Editing a nanobody against pneumococcal choline binding protein A

The target was choline binding protein A, a surface protein of Streptococcus pneumoniae, and the sequence used may cover just one domain. The site was a helical surface where nonpolar side chains lay among acidic and polar ones.

Target sequence: GHMLDSERDKARKEVEEYVKKIVGESYAKSTKKRHTITVALVNELNNIKNEYLNKIVESTSESQLQILMMESRSKVDEAVSKFEK

Starting nanobody (VHH): EVQLVESGGGLVQPGGSLRLSCAASGGLSGSSILGWFRQAPGKEREFVAAILLSNGFTAYADSVKGRFTISADNSKNTAYLQMNSLKPEDTAVYYCAKRKNGYWADWGQGTLVTVSS

Co-folded model of the target and the binder:
């Protein structure tokens, strides 16, 4: 209903804002020697964002939205860790 | 793959409390998400609570909000479910699981909680 739509909007904004923050931090830390790696990471972060925005549209409960927000942060943090090695 | 083992189930009167533990054999990272589910006889397995280990963010099913608290001790690779104000409808086998790529996996064998007079 309307309350779930409001919760979907909130979840979508949180996912978007976290990815935007991490993309910005990734570029700020980038060096010319690592530029290709940084671009690859940013592409992956945007893929994660789009994946979770799609799942949020289809969600049917508040608890599922909370799990999706948790999982998106987990996947973003894992991507950052993997690409910075 | 992680091996999860639940413990702490038992028989308790309505209004009572129990604390469940979910111990992991390894394979957890700060980015791991652990969850509790329950299944009463003749019903589908239902979500109870989840926690993101890195920052302690939690999620709860509406039916348990205010009564159950999920927590974790990362040094012990263990999540806990504190269950207060127990009701007969909380009777179920409680399962722990780990979140993997959009689905729940590495299910434990479960621990039985019976709430009865």

Every structure and binding effect described here was computed, and none was measured. Numbering runs sequentially along each chain and follows no antibody scheme.

In the starting model, all three binding loops (CDR1, CDR2 and CDR3) and part of the framework met the target, around its Ile67, Met70 and Glu71. A script chose the edits, all in the nanobody, and each step was compared with the running best, initially the starting design.

Step 1. Ile33 in CDR1, which lay against the target's Met70 and Glu71, was changed to Thr. Predicted affinity fell sharply, and the variant could not be placed reliably on the target. Thr keeps the branched shape of Ile but is smaller and polar, so it probably covered the methionine less well.

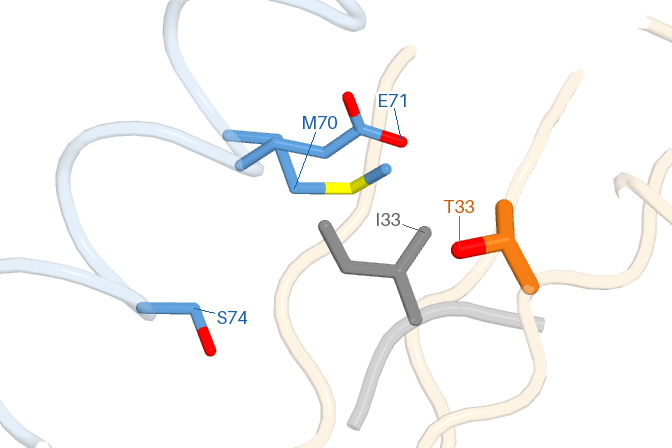
Ile33 to Thr, with the old side chain in gray, the new one in orange and the target's Met70, Glu71 and Ser74 in blue. Here and below, any dashes link polar atoms that lie close in one sampled model; the description keeps to bonds found in a majority of the models.

Step 2. Two CDR3 edits came together, Arg99 to Phe and Lys100 to Tyr. Arg99 had rested on the target's Ile67 and formed a salt bridge with its Glu71, which Lys100 only grazed. The pair was strongly disfavored by the calculation, and no dependable binding geometry emerged. Removing two positive charges near a glutamate was a plausible cause, though this step could not separate the edits.

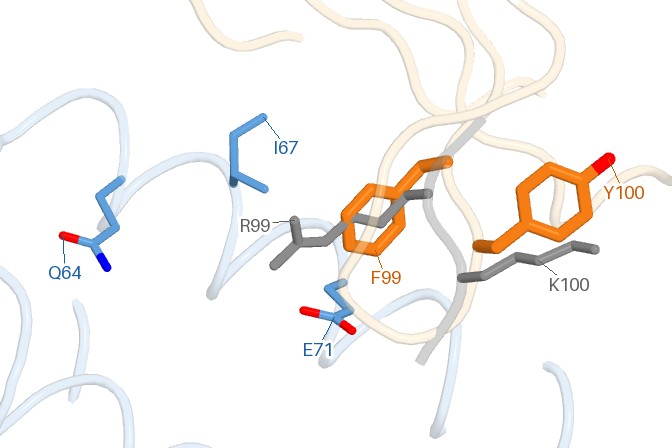
Arg99 to Phe and Lys100 to Tyr, with the target's Gln64, Ile67 and Glu71.

Step 3. The edit was Gly102 to Ser, at a CDR3 position whose backbone hydrogen-bonded to the target's Glu71. Computed binding went down. Ser kept that bond and added hydrogen bonds to the target's Lys55 and Glu71, while the binder's Phe57 gained contact with target Met69. These gains did not explain the result; perhaps the loop needed a backbone shape that glycine adopts more easily.

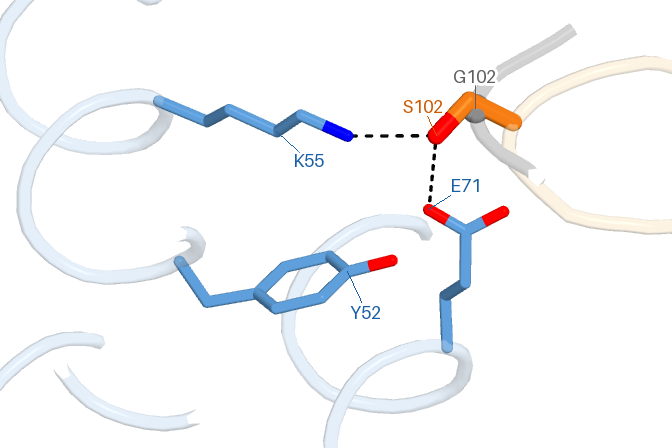
Gly102 to Ser, near the target's Tyr52, Lys55 and Glu71.

Step 4. Ile33 to Tyr put an aromatic ring where the isoleucine had met the target's Met70 and Glu71. The variant was predicted to bind far more weakly, and its placement was uncertain. With both a smaller and a larger replacement faring badly, this spot seemed to need a close nonpolar fit.

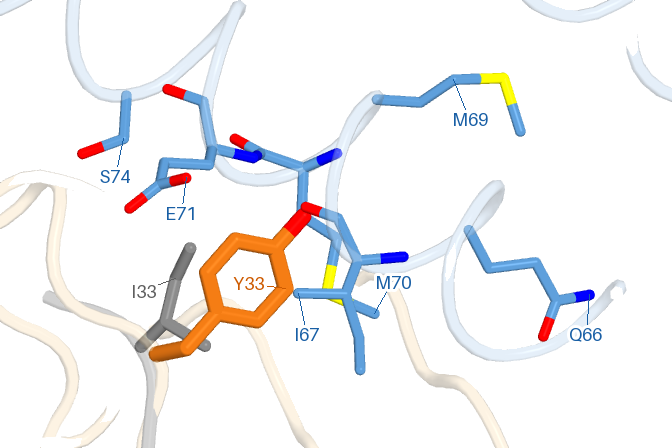
Ile33 to Tyr, overlaid on the earlier design's pose, with target residues including Ile67, Met70 and Glu71.

Step 5. Ser31 in CDR1 became Asp. The serine had touched the target's Ser74 and Glu78, hydrogen-bonding to the first through its backbone and also to the second. By the score this design was much inferior, and it gave no trustworthy complex. A carboxylate so near the target's Glu78 would likely be repelled.

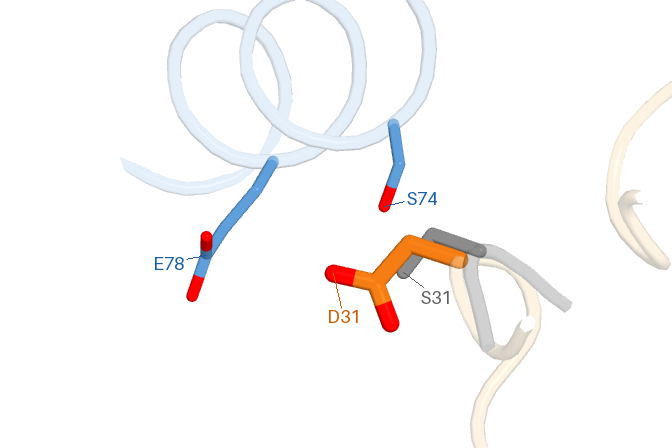
Ser31 to Asp, beside the target's Ser74 and Glu78.

Step 6. Ser31 to Asn was combined with Gly102 to Asp. The old residues had hydrogen-bonded to the target, Ser31 to Ser74 and Glu78, and Gly102 to Glu71. Predicted affinity dropped steeply. Asn31 still bonded to the target's Ser74 but lost Glu78, and Asp102 lost the backbone bond, merely brushing the target's Lys55 and Glu71. Either loss could have mattered, as could the new negative charge near a glutamate.

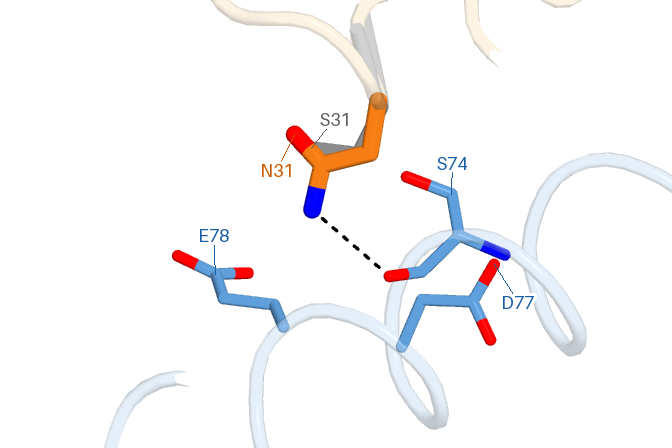
Ser31 to Asn, with the target's Ser74, Asp77 and Glu78.

Step 7. Ala50 in CDR2, in faint contact with the target's Met70, was replaced by Tyr. The calculation heavily disfavored the edit and settled on no reliable pose. A light contact need not mean spare room, and the ring was probably too large for the space between the proteins.

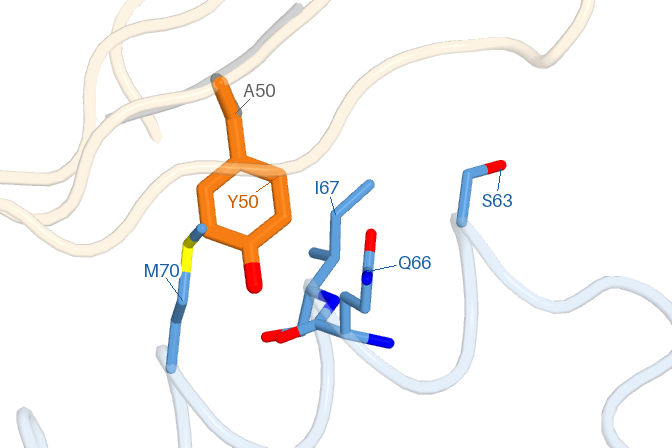
Ala50 to Tyr, superimposed on the earlier design's pose, with the target's Ser63, Gln66, Ile67 and Met70.

Step 8. The edits were Arg99 to Thr and Asn101 to Ser. Arg99 had contacted the target's Ile67 and paired with its Glu71, while Asn101 lay at the fringe of its Glu71 and Lys75. The variant was predicted to bind more weakly. Thr99 only skimmed the target's Ser74, and the backbone of Ser101 bonded to its Glu78. Elsewhere, binder Ile33 gained target Ser74, but Ser31 lost its bond to target Glu78 and Phe47 left target Ser63. The interface seemed to have shifted, possibly for want of the salt bridge.

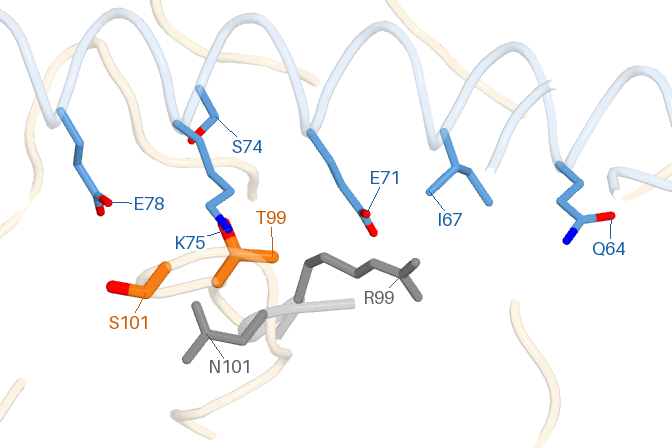
Arg99 to Thr and Asn101 to Ser, with target residues including Ile67, Glu71, Ser74 and Glu78.

Step 9. Thr58 to Ser, in CDR2, accompanied Arg99 to Leu. Thr58 had been in marginal contact with the target's Gln66 and Met70, and Arg99 had engaged its Ile67 and Glu71. The result was inferior by the score. Ser58 behaved much like Thr, whereas Leu99 touched the target's Glu71 without a salt bridge and no longer reached Ile67. That made position 99 the likelier cause, without proving it.

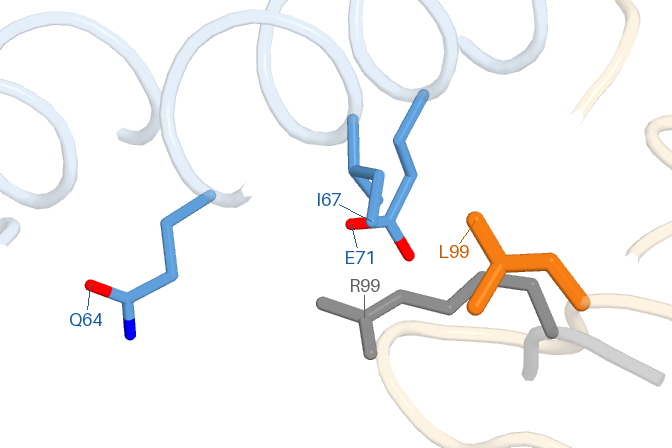
Arg99 to Leu, with the target's Gln64, Ile67 and Glu71.

Step 10. Arg99 to Phe was tried alone, replacing the side chain that lay along the target's Ile67 and paired with its Glu71. Computed binding went far down, with no credible pose. This edit was therefore enough to cause a loss like that in step 2. All three replacements at this position lacked the arginine's charge and reach, and the rigid ring may also have fitted poorly.

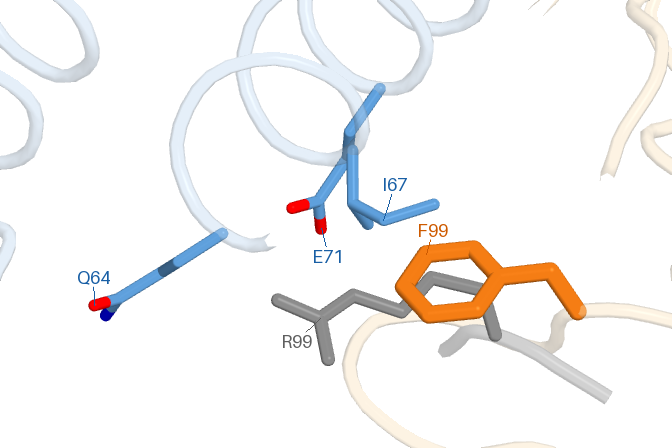
Arg99 to Phe on its own, beside the target's Gln64, Ile67 and Glu71.

Step 11. Ser31 to Arg was paired with Phe57 to Tyr, in CDR2. Ser31 had bonded to the target's Ser74 and Glu78, and Phe57 had leaned on its Arg73. Predicted affinity rose, and this design became the running best, carrying both edits forward. Arg31 kept the backbone bond to the target's Ser74 and lay across Ser74, Asp77 and Glu78, where a positive charge should be welcome, although no salt bridge appeared. Tyr57 hydrogen-bonded to the target's Glu14 and rested on Met70. Either edit, or both, could have supplied the gain.

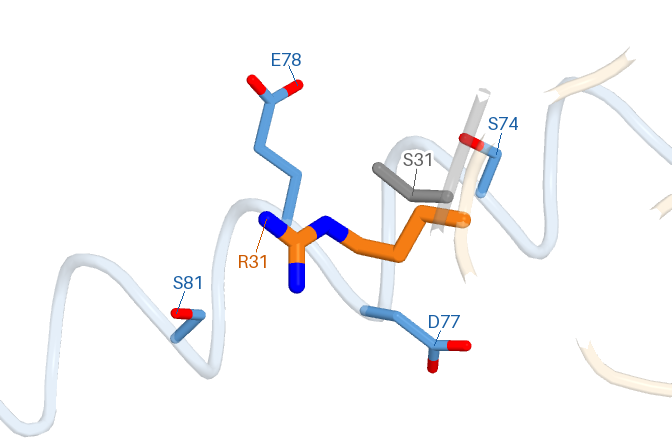
Ser31 to Arg, with the target's Ser74, Asp77, Glu78 and Ser81.

Step 12. Next came Arg31 to Ala and Thr58 to Asn. Arg31 had spanned the target's Ser74, Asp77 and Glu78, while Thr58 just reached its Gln66 and Met70. This variant was predicted to bind much more weakly than the new running best. Ala31 retained the backbone bond and the contact with target Glu78 but lost Asp77. Asn58 grazed only target Met70, and binder Leu52 picked up target Ser74. Losing a long cation over the acidic patch probably hurt, though Asn58 may have contributed.

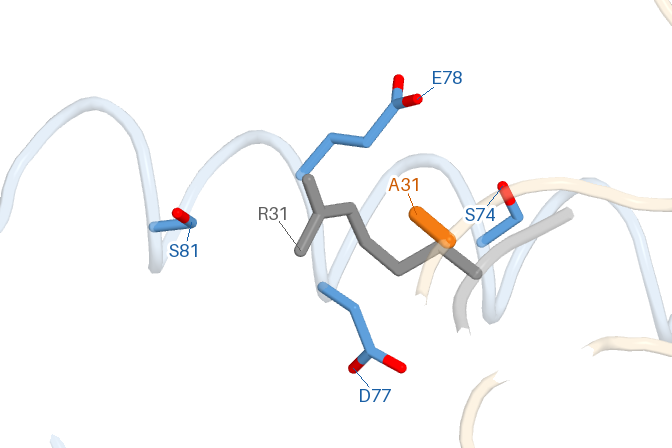
Arg31 to Ala, with the target's Ser74, Asp77, Glu78 and Ser81.

Step 13. Leu52 in CDR2, which sat against the target's Met70 and Arg73, became Lys. The edit was strongly disfavored by the calculation. Lys52 still touched the target's Met70 but traded Arg73 for Ser74 and made no salt bridge. An unpaired positive charge between a methionine and an arginine was presumably a poor substitute for leucine.

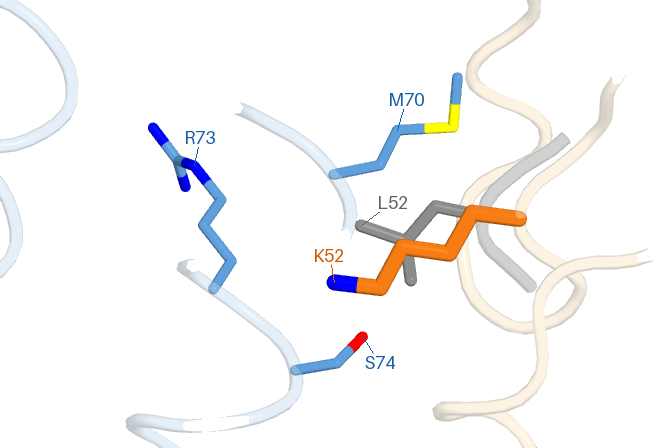
Leu52 to Lys, near the target's Met70, Arg73 and Ser74.

Step 14. Ala59 to Pro altered a CDR2 residue that contacted the target's Gln66. Computed binding went down by a wide margin. Pro59 kept that contact and added target Met70, and binder Tyr57 gained target Met69, but Leu52 came off target Met70. Proline restricts the backbone and lacks an amide hydrogen, so it may have distorted the strand and displaced nearby residues.

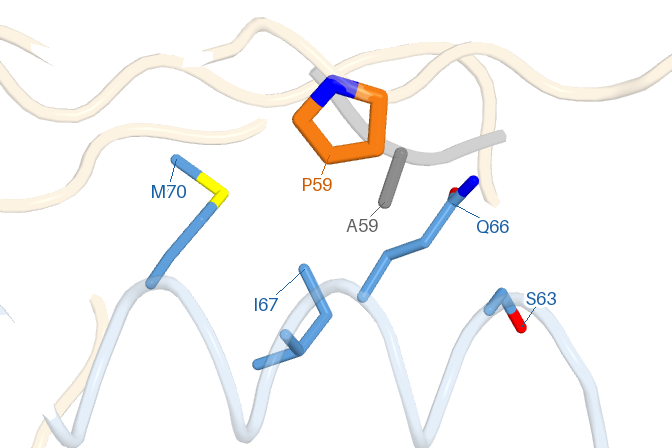
Ala59 to Pro, with the target's Ser63, Gln66, Ile67 and Met70.

Step 15. Ile33 to Met came with Asn101 to Gln. Ile33 had pressed against the target's Met70 and Glu71, and Asn101 had lightly touched its Glu71 and Lys75. The design was far inferior by the score, and its position on the target was unresolved. Met is nonpolar but longer and unbranched, so the result agreed with a need for isoleucine's shape, although Gln101 could not be excluded as a cause.

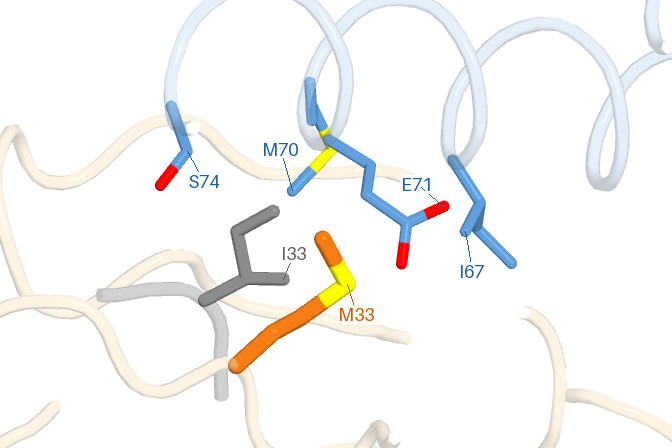
Ile33 to Met, with the target's Ile67, Met70, Glu71 and Ser74.

Step 16. Ala50, which in the running best skimmed the target's Ile67 and Met70, was changed to Gln. A large fall in predicted affinity followed, with no convincing complex. Like Tyr before it, Gln brought bulk and a polar group to what was apparently a cramped, nonpolar spot.

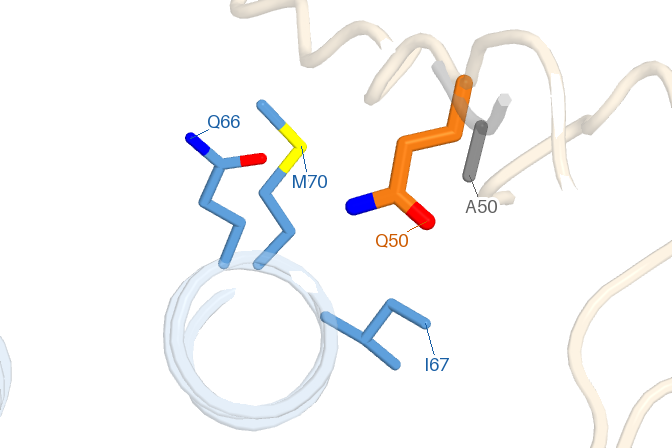
Ala50 to Gln, beside the target's Gln66, Ile67 and Met70.

Step 17. The edits were Arg31 to Tyr and Asn101 to Val. Arg31 had covered the target's Ser74, Asp77 and Glu78, and Asn101 had been on the edge of its Glu71 and Lys75. Computed binding went down. Tyr31 kept the backbone bond, touched the target's Asp77 and Glu78, and hydrogen-bonded to its Ser81. Val101 brushed the target's Tyr52, Lys55 and Glu71, and binder Leu52 gained target Ser74. The added hydrogen bond may not have repaid the lost charge, but the two edits were not separated.

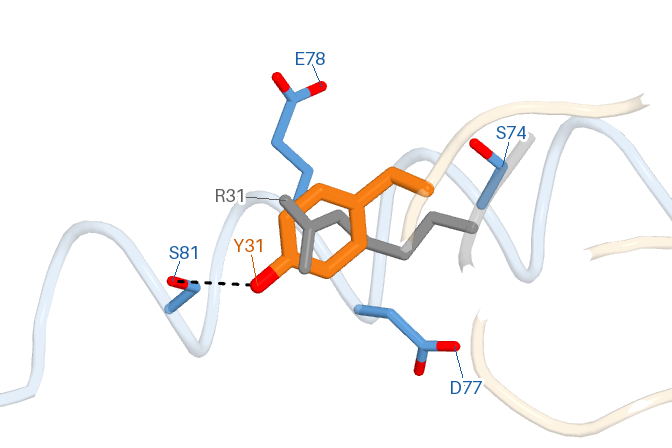
Arg31 to Tyr, with the target's Ser74, Asp77, Glu78 and Ser81.

Step 18. Tyr57, which hydrogen-bonded to the target's Glu14 and rested on its Met70, became Arg. The variant was predicted to bind more tightly and took over as the running best. Arg57 formed a salt bridge with the target's Glu14, hydrogen-bonded to its Gln66 and lay along Met69 and Met70. Arginine probably suited the spot because its carbon chain could cover the methionines while its charged tip reached the glutamate.

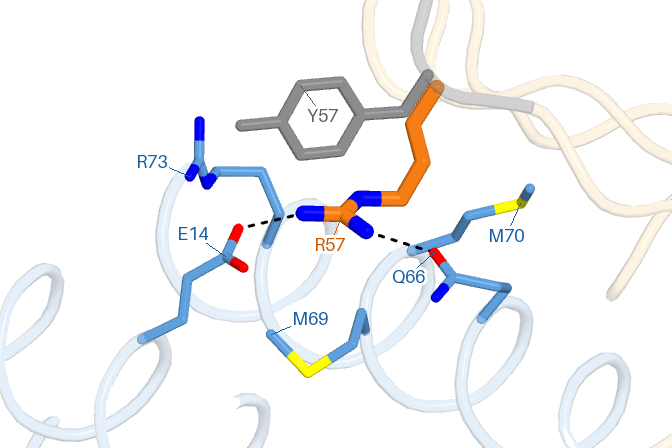
Tyr57 to Arg, with the target's Glu14, Gln66, Met69, Met70 and Arg73.

The best design overall was the one from step 18, which differed from the start by Ser31 to Arg and Phe57 to Arg. It was predicted to bind far more tightly than the starting nanobody, though confidence in its modelled interface was only moderate.

Final sequence: EVQLVESGGGLVQPGGSLRLSCAASGGLSGRSILGWFRQAPGKEREFVAAILLSNGRTAYADSVKGRFTISADNSKNTAYLQMNSLKPEDTAVYYCAKRKNGYWADWGQGTLVTVSS

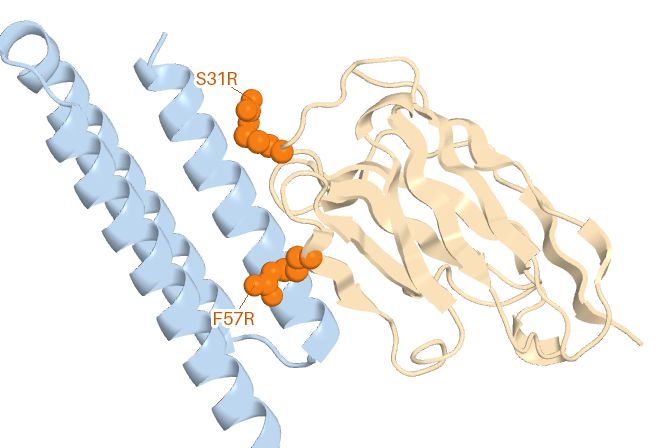
The whole final complex, with the target in pale blue, the binder in pale orange and the side chains that differ from the start as orange spheres.

The predictions favored a snug nonpolar center on the target's Ile67 and Met70. On the binder, that meant Ile33, Leu52 and a small Ala50 against the methionine, with Ala59 nearby. The binder's Phe47 and Trp104 covered the target's Ile67, but neither was ever edited.

Around that center, the calculations favored long, positive side chains facing the target's acids: Arg99 at Glu71, Arg57 at Glu14, and Arg31 over Asp77 and Glu78. Single edits supported the first two, while Arg31 was only ever added or removed alongside another edit. Gly102 was preferred where the binder's backbone bonded to the target's Glu71.

The changes to avoid, by these predictions, were acidic residues facing the target's acids, uncharged replacements for Arg99, a different shape at 33, bulk at 50, lysine at 52 and proline at 59. Extra contacts alone did not raise predicted affinity, and positive charge was favored only where it faced an acidic partner.